# A minibinder against a thioredoxin-like fold protein

The binder covered a patch of helix and neighboring loops on a thioredoxin-like fold domain-containing protein from Bacillota. The patch combined exposed hydrophobic side chains with polar and charged groups, and the 92-residue minibinder met it with its first and third helices. All structures and outcomes here were predicted by computation, with no experiment behind them.

Target sequence: MSEKLVVDILTLDAVQCAACQYMLEAVTALPENVRQHIQYKEWNIKGPEGINKFLEYKARVLPTIVINGDIVFESIIPMYEELLDALAARAPDVLKTEIEKVRTTE

Starting binder sequence: DFNFNGNLNPTQFWIATIKVIFAMKNGEIKSEEEAERLFDEIIEKAIGVSEKLLDDLAKAVRDLRRRGKISKRIKRIAMRAIRKMRRKVRSQ

The target's helical surface included P48, E49, I51, N52, F54 and L55. Its loops supplied L12, D13, Q16 and C17, the stretch from I45 to G47, and the stretch from A59 to L62. Each candidate was made by editing the reference, meaning the best binder up to that point, and was judged against it.

## Helix 1 and the target's loops

The first candidate, W14Y in helix 1, was computed to be favorable. The tryptophan had rested against the target's L12, I45 and K46, with a hydrogen bond to the backbone of I45. Tyrosine kept that bond and the contacts with L12 and I45, but no longer reached K46. A smaller aromatic ring may have fitted between the loops more comfortably, although the contacts alone did not explain the gain. Y14 was carried forward.

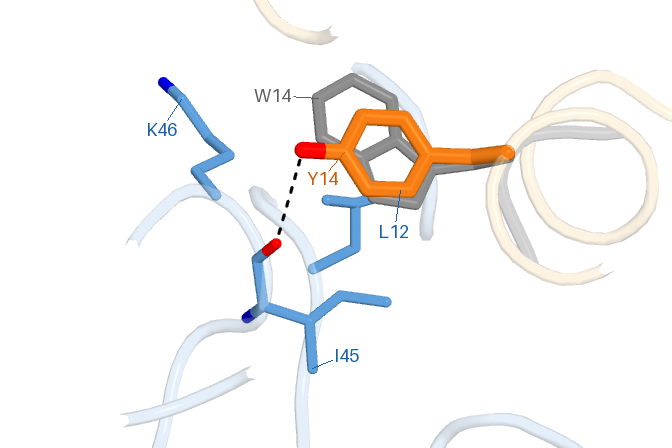
W14Y beside the target's L12, I45 and K46, with the old side chain in gray, the new one in orange and target residues in blue. These views use one predicted model apiece and draw its polar contacts as dashes; a bond that most other predictions lack is treated as absent in the text.

T11V, about one turn earlier in the helix, was also computed to be favorable. Threonine had touched the target's L12 and L62 and formed a hydrogen bond to the backbone of Q16. Valine gave up that bond and the L12 contact, and sat against C17 and L62. The two side chains have nearly the same shape, with a methyl in place of a hydroxyl, so this spot probably suited a small nonpolar group better than a polar one. V11 joined the reference.

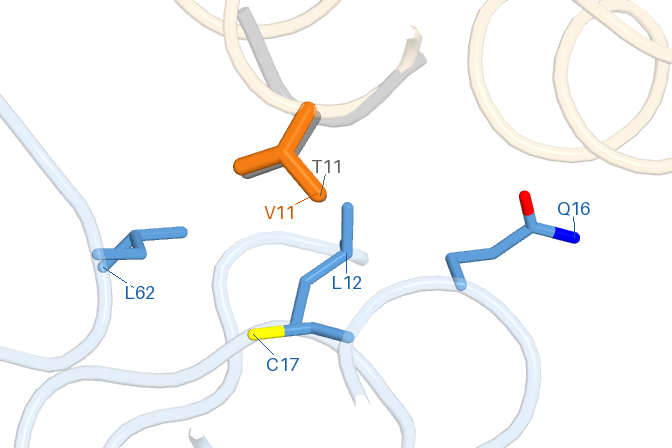
T11V with the target's L12, Q16, C17 and L62.

## Helix 3 and the surface around target P48

The combination K52A/A60L/L64F/R67H, all in helix 3, was computed to be strongly unfavorable. Alanine at 52 removed a positive charge near the target's K46 and made no lasting contact. Binder A60 had only grazed K46 and I51, whereas leucine pressed against G47, P48 and I51. Phenylalanine at 64 met the target's P48 and I51, as leucine had.

Binder R67 had lain against P48 and formed a salt bridge with the target's E49. Histidine kept neither interaction, and the binder's unedited D63 also lost touch with P48. Added bulk at 60 and 64 may have wedged the helix away, but no single edit could be blamed.

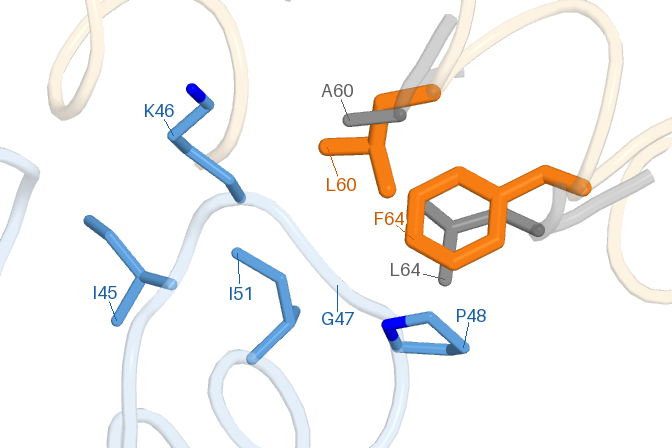
A60L and L64F with the target's I45, K46, G47, P48 and I51.

For D63E, also in helix 3, the computed outcome was essentially unchanged. Aspartate and glutamate both leaned on the target's P48. The edit preserved the charge and the extra methylene found no new partner, so the reference kept D63.

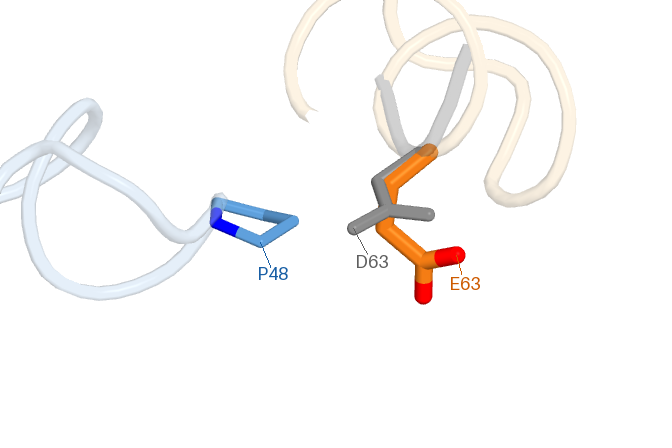
D63E next to the target's P48.

## Around the edges of the interface

K19R in helix 1 was computed to be neutral. In the reference, lysine lay along the target's F54 and formed a hydrogen bond to the backbone of A59. Arginine held no consistent contact. Losing both interactions at no clear cost suggested that they contributed little, and the edit was not kept.

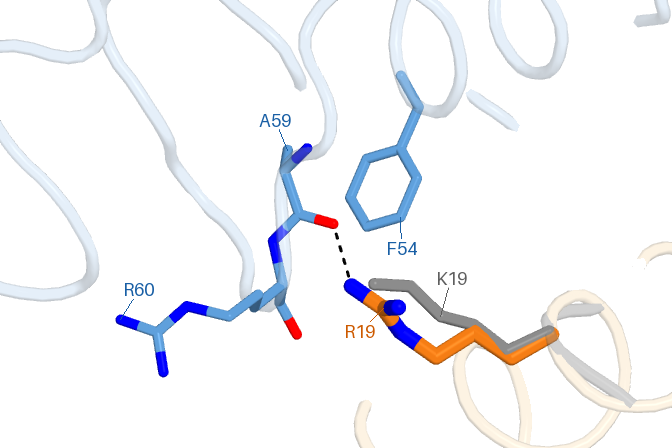
K19R near the target's F54, A59 and R60.

N5H, in the loop ahead of helix 1, likewise made no appreciable computed difference. Neither asparagine nor histidine engaged the target in a lasting way, as might be expected for a position outside the interface. N5 remained.

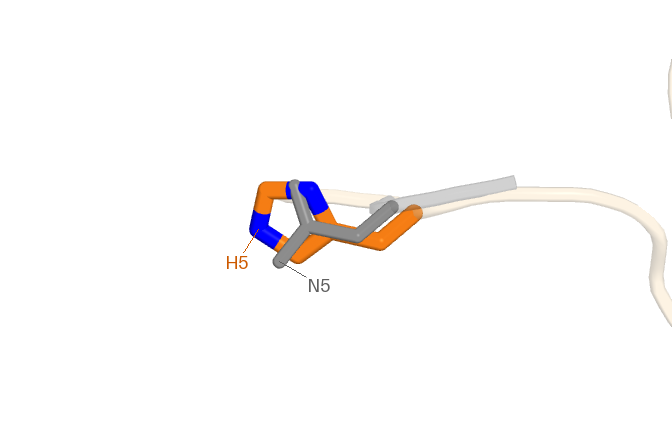
N5H, with no target residue close enough to be drawn.

The candidate L53M, in helix 3, was computed to be on a par with the reference. Leucine and methionine both rested on the target's Q16. They are similar in size and hydrophobicity, and the more flexible methionine apparently gained nothing by its reach. L53 stayed.

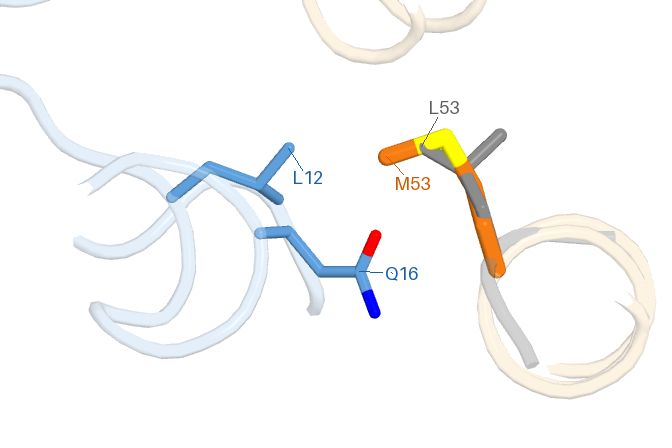
L53M with the target's L12 and Q16.

## Where the binder's helices met the target

A60K in helix 3 was computed to be highly unfavorable. The alanine had been in faint contact with the target's K46 and I51, and with lysine there the binder could not be placed reliably on the target. A long, positive side chain would probably have been crowded here, and would also have approached the like charge of K46. Alanine's sparse contacts may therefore have reflected a tight spot with little room to fill.

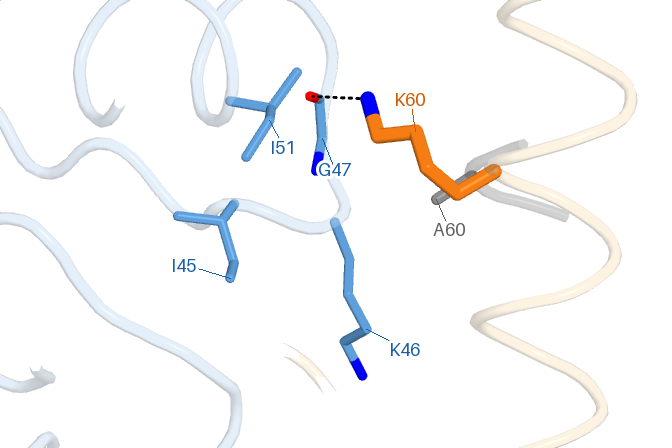
A60K with the target's I45, K46, G47 and I51.

Further along helix 3, R67M was computed to be neither favorable nor unfavorable. Methionine preserved arginine's contact with the target's P48 but could not form the salt bridge with E49. That ion pair seemed dispensable, perhaps because exposed charges are already well satisfied by water. The reference retained R67.

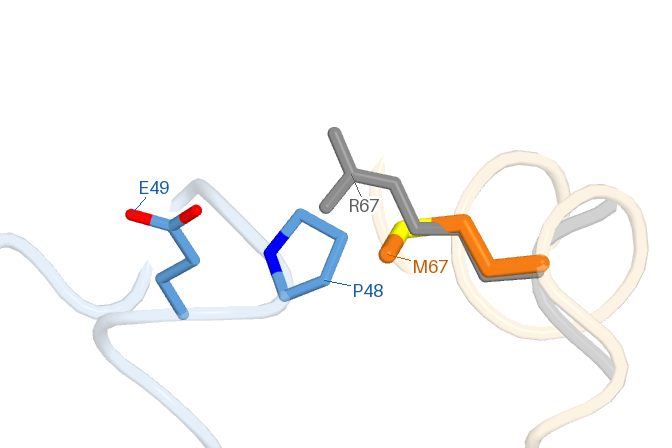
R67M beside the target's P48 and E49.

I15S/L53Y/D56K/A60R, with one edit in helix 1 and the rest in helix 3, was computed to be very unfavorable. The candidate had no dependable bound position, so only the old contacts could be read. Binder I15 had nestled against the target's F54, V61 and L62, a hydrophobic cluster that a small, polar serine would cover poorly. Binder L53, enlarged here to tyrosine, had touched Q16.

Binder D56 had formed a salt bridge with the target's K46 while also lying near the like charge of D13. Lysine at 56 and arginine at 60 would both have brought positive charge toward K46, and the latter resembled A60K. Several causes were plausible, and this candidate did not separate them.

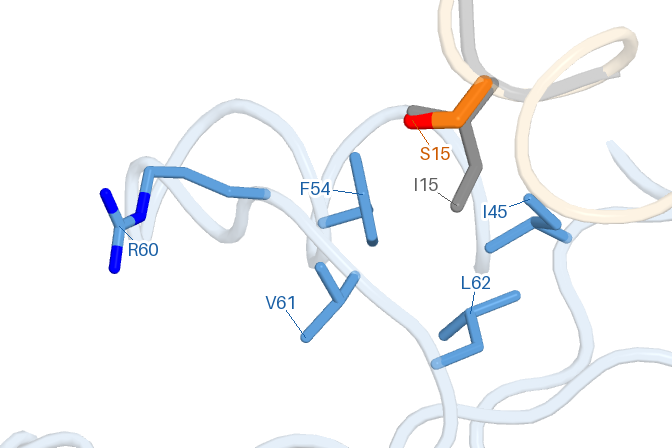
I15S, with the variant laid onto the earlier design's pose, among the target's I45, F54, R60, V61 and L62.

Back in helix 1, V11H was computed to be markedly unfavorable. Valine had touched the target's C17 and L62, while histidine kept only C17. The imidazole ring is larger and more polar, and probably could not settle against L62. Together with T11V, this pointed to a preference for a compact, nonpolar side chain.

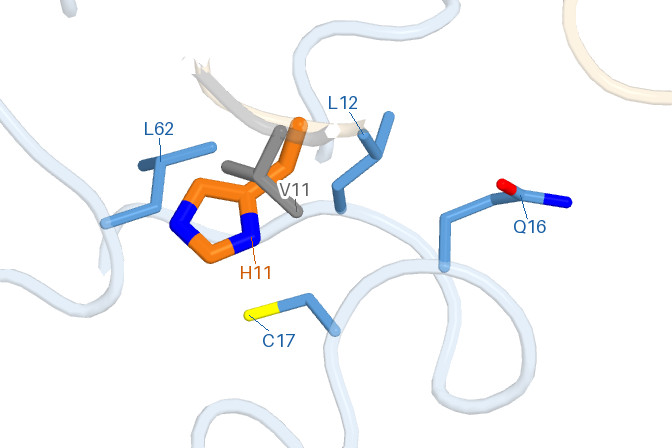
V11H with the target's L12, Q16, C17 and L62.

L64V in helix 3 left the computed outcome about the same. The shorter valine still met the target's P48 but no longer reached I51, and the salt bridge from binder D56 to target K46 also disappeared. Neither interaction appeared essential in this setting. L64 was kept.

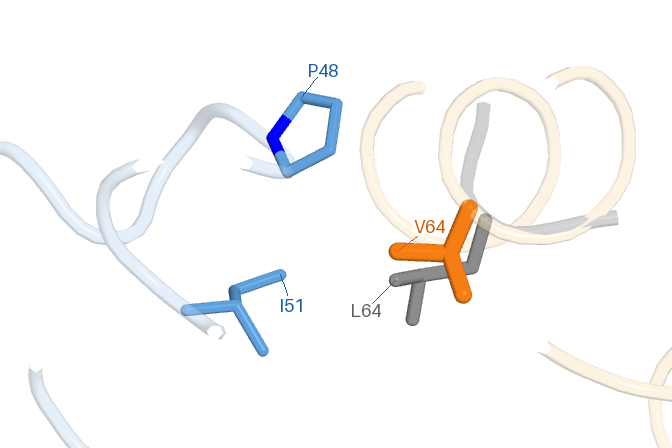
L64V with the target's P48 and I51.

The candidate Y14N/I18Y/F22Y/L53S, which altered three positions in helix 1 and one in helix 3, was computed to be strongly unfavorable. Its placement on the target was too uncertain to assign new contacts. Asparagine at 14 removed the ring that had lain against the target's L12 and I45. Binder I18 had touched the target's I51, and binder F22 its I51 and L55, so the tyrosines added bulk and hydroxyl groups beside a nonpolar surface. Serine at 53 shortened the side chain that had met Q16. The hydrophobic face was probably disrupted, though each edit's share remained unknown.

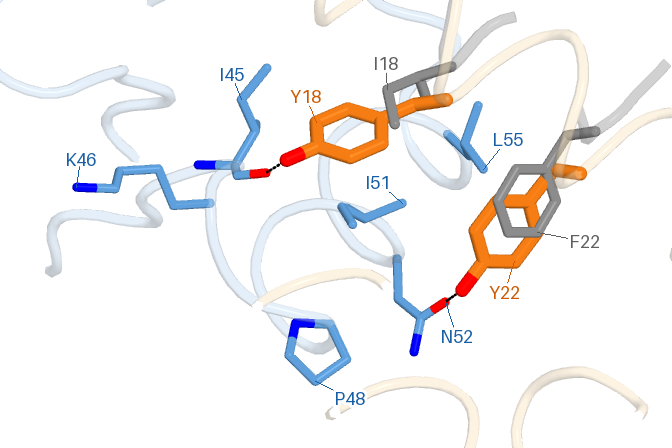
F22Y and I18Y with the target's I45, K46, P48, I51, N52 and L55.

## Charged and nonpolar side chains across the interface

R67H, made alone in helix 3, was computed to be neutral and was not adopted. Histidine lost the salt bridge with the target's E49 but stayed against P48, much as methionine had. This edit was therefore unlikely to explain, by itself, the large loss seen with K52A/A60L/L64F/R67H.

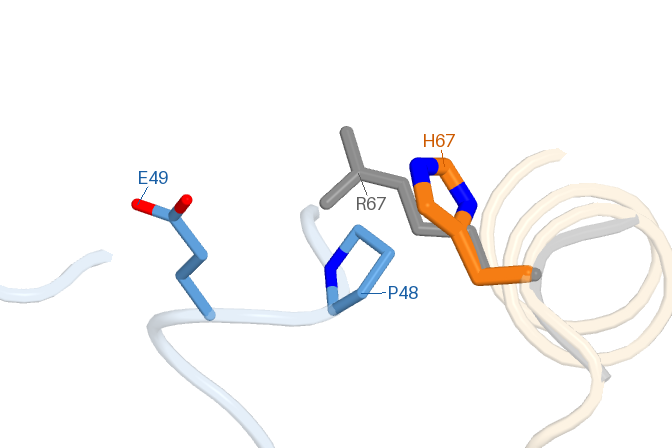
R67H beside the target's P48 and E49.

D56L/D63E/R66E/K69Q, spanning helix 3 and the loop after it, was computed to be favorable. Leucine at 56 gave up the salt bridge with the target's K46 but still lay against that residue and also reached L12. The edit removed a negative charge near the target's D13, and the binder's K52 was no longer close to the like charge of K46. Binder E63 touched P48 as aspartate had, and position 66 had no stable contact before or after. Glutamine at 69 formed a hydrogen bond to the target's N52, where lysine had had no regular partner.

Better nonpolar contact at 56, less repulsion and the new hydrogen bond were all plausible contributors. Only D63E had been tried alone, with no clear effect, so the gain could not be assigned to one edit. All four entered the reference.

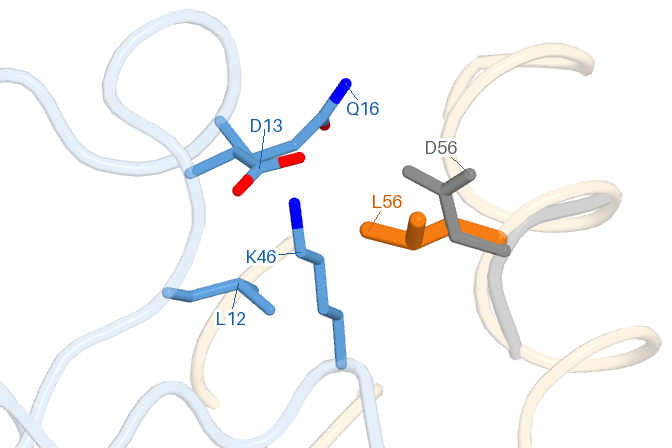
D56L with the target's L12, D13, Q16 and K46.

I15L/F22K/L56D/R67Q, divided between helices 1 and 3, was computed to be heavily unfavorable. Leucine at 15 kept the target's F54, V61 and L62 and added I45. Lysine at 22 touched L55 but lost I51, placing a charge where an aromatic ring had covered hydrophobic surface. Aspartate at 56 regained the salt bridge with K46 and lost L12, while glutamine at 67 kept P48 without the salt bridge to E49.

Elsewhere, binder V11 gained contact with target L12, and binder I18 with target L55. Binder K19 touched F54 but lost its hydrogen bond to A59. These added contacts did not rescue the candidate. Since earlier references had carried D56, and other single edits at 67 had been tolerated, F22K was a reasonable suspect, though an altered fit at 15 could also have mattered.

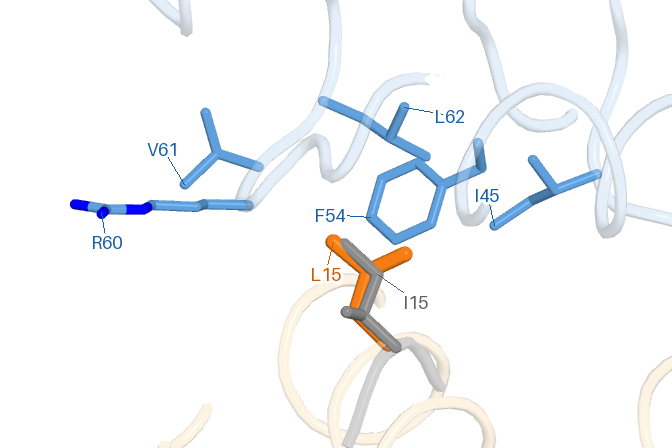
I15L among the target's I45, F54, R60, V61 and L62.

## What the target favored

The best design carried T11V/W14Y/D56L/D63E/R66E/K69Q. It was computed to be far more favorable than the starting binder, and its interface was predicted with confidence.

Final binder sequence: DFNFNGNLNPVQFYIATIKVIFAMKNGEIKSEEEAERLFDEIIEKAIGVSEKLLDLLAKAVRELRERGQISKRIKRIAMRAIRKMRRKVRSQ

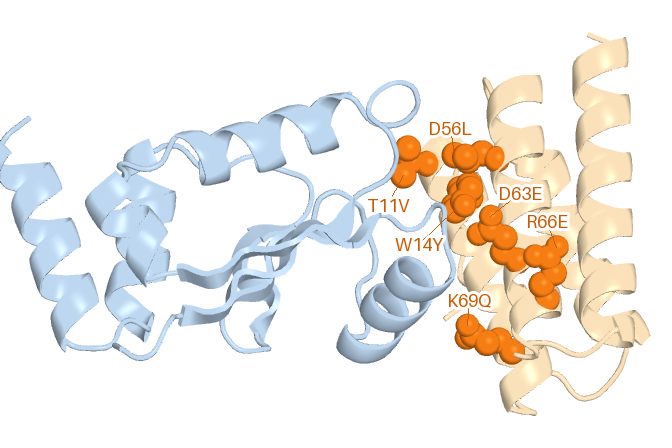
The final complex, with the target in pale blue, the binder in pale orange and the side chains that differ from the start as orange spheres.

The predictions favored a largely hydrophobic face on helix 1. Single edits supported a compact, nonpolar valine at binder position 11, against target C17 and L62, and tyrosine over tryptophan at 14, against target L12 and I45. Binder I15 covered target F54, V61 and L62, while binder I18 and F22 covered I51 and L55. Those three were edited only in combinations, so the case for keeping them nonpolar was less direct.

On helix 3, the predictions favored keeping alanine at 60, and favored leucine at 56 as part of a set that included glutamine at 69, near target N52. Leucine or methionine served at 53, and leucine or valine at 64. Positions 19, 63 and 67 tolerated the single edits tried, and the salt bridges to target K46 and E49 appeared optional. The changes to avoid, on these predictions, were a bulky polar residue at 11, a long positive side chain at 60, and combinations that crowded helix 3 or put polar and charged groups on the hydrophobic face of helix 1.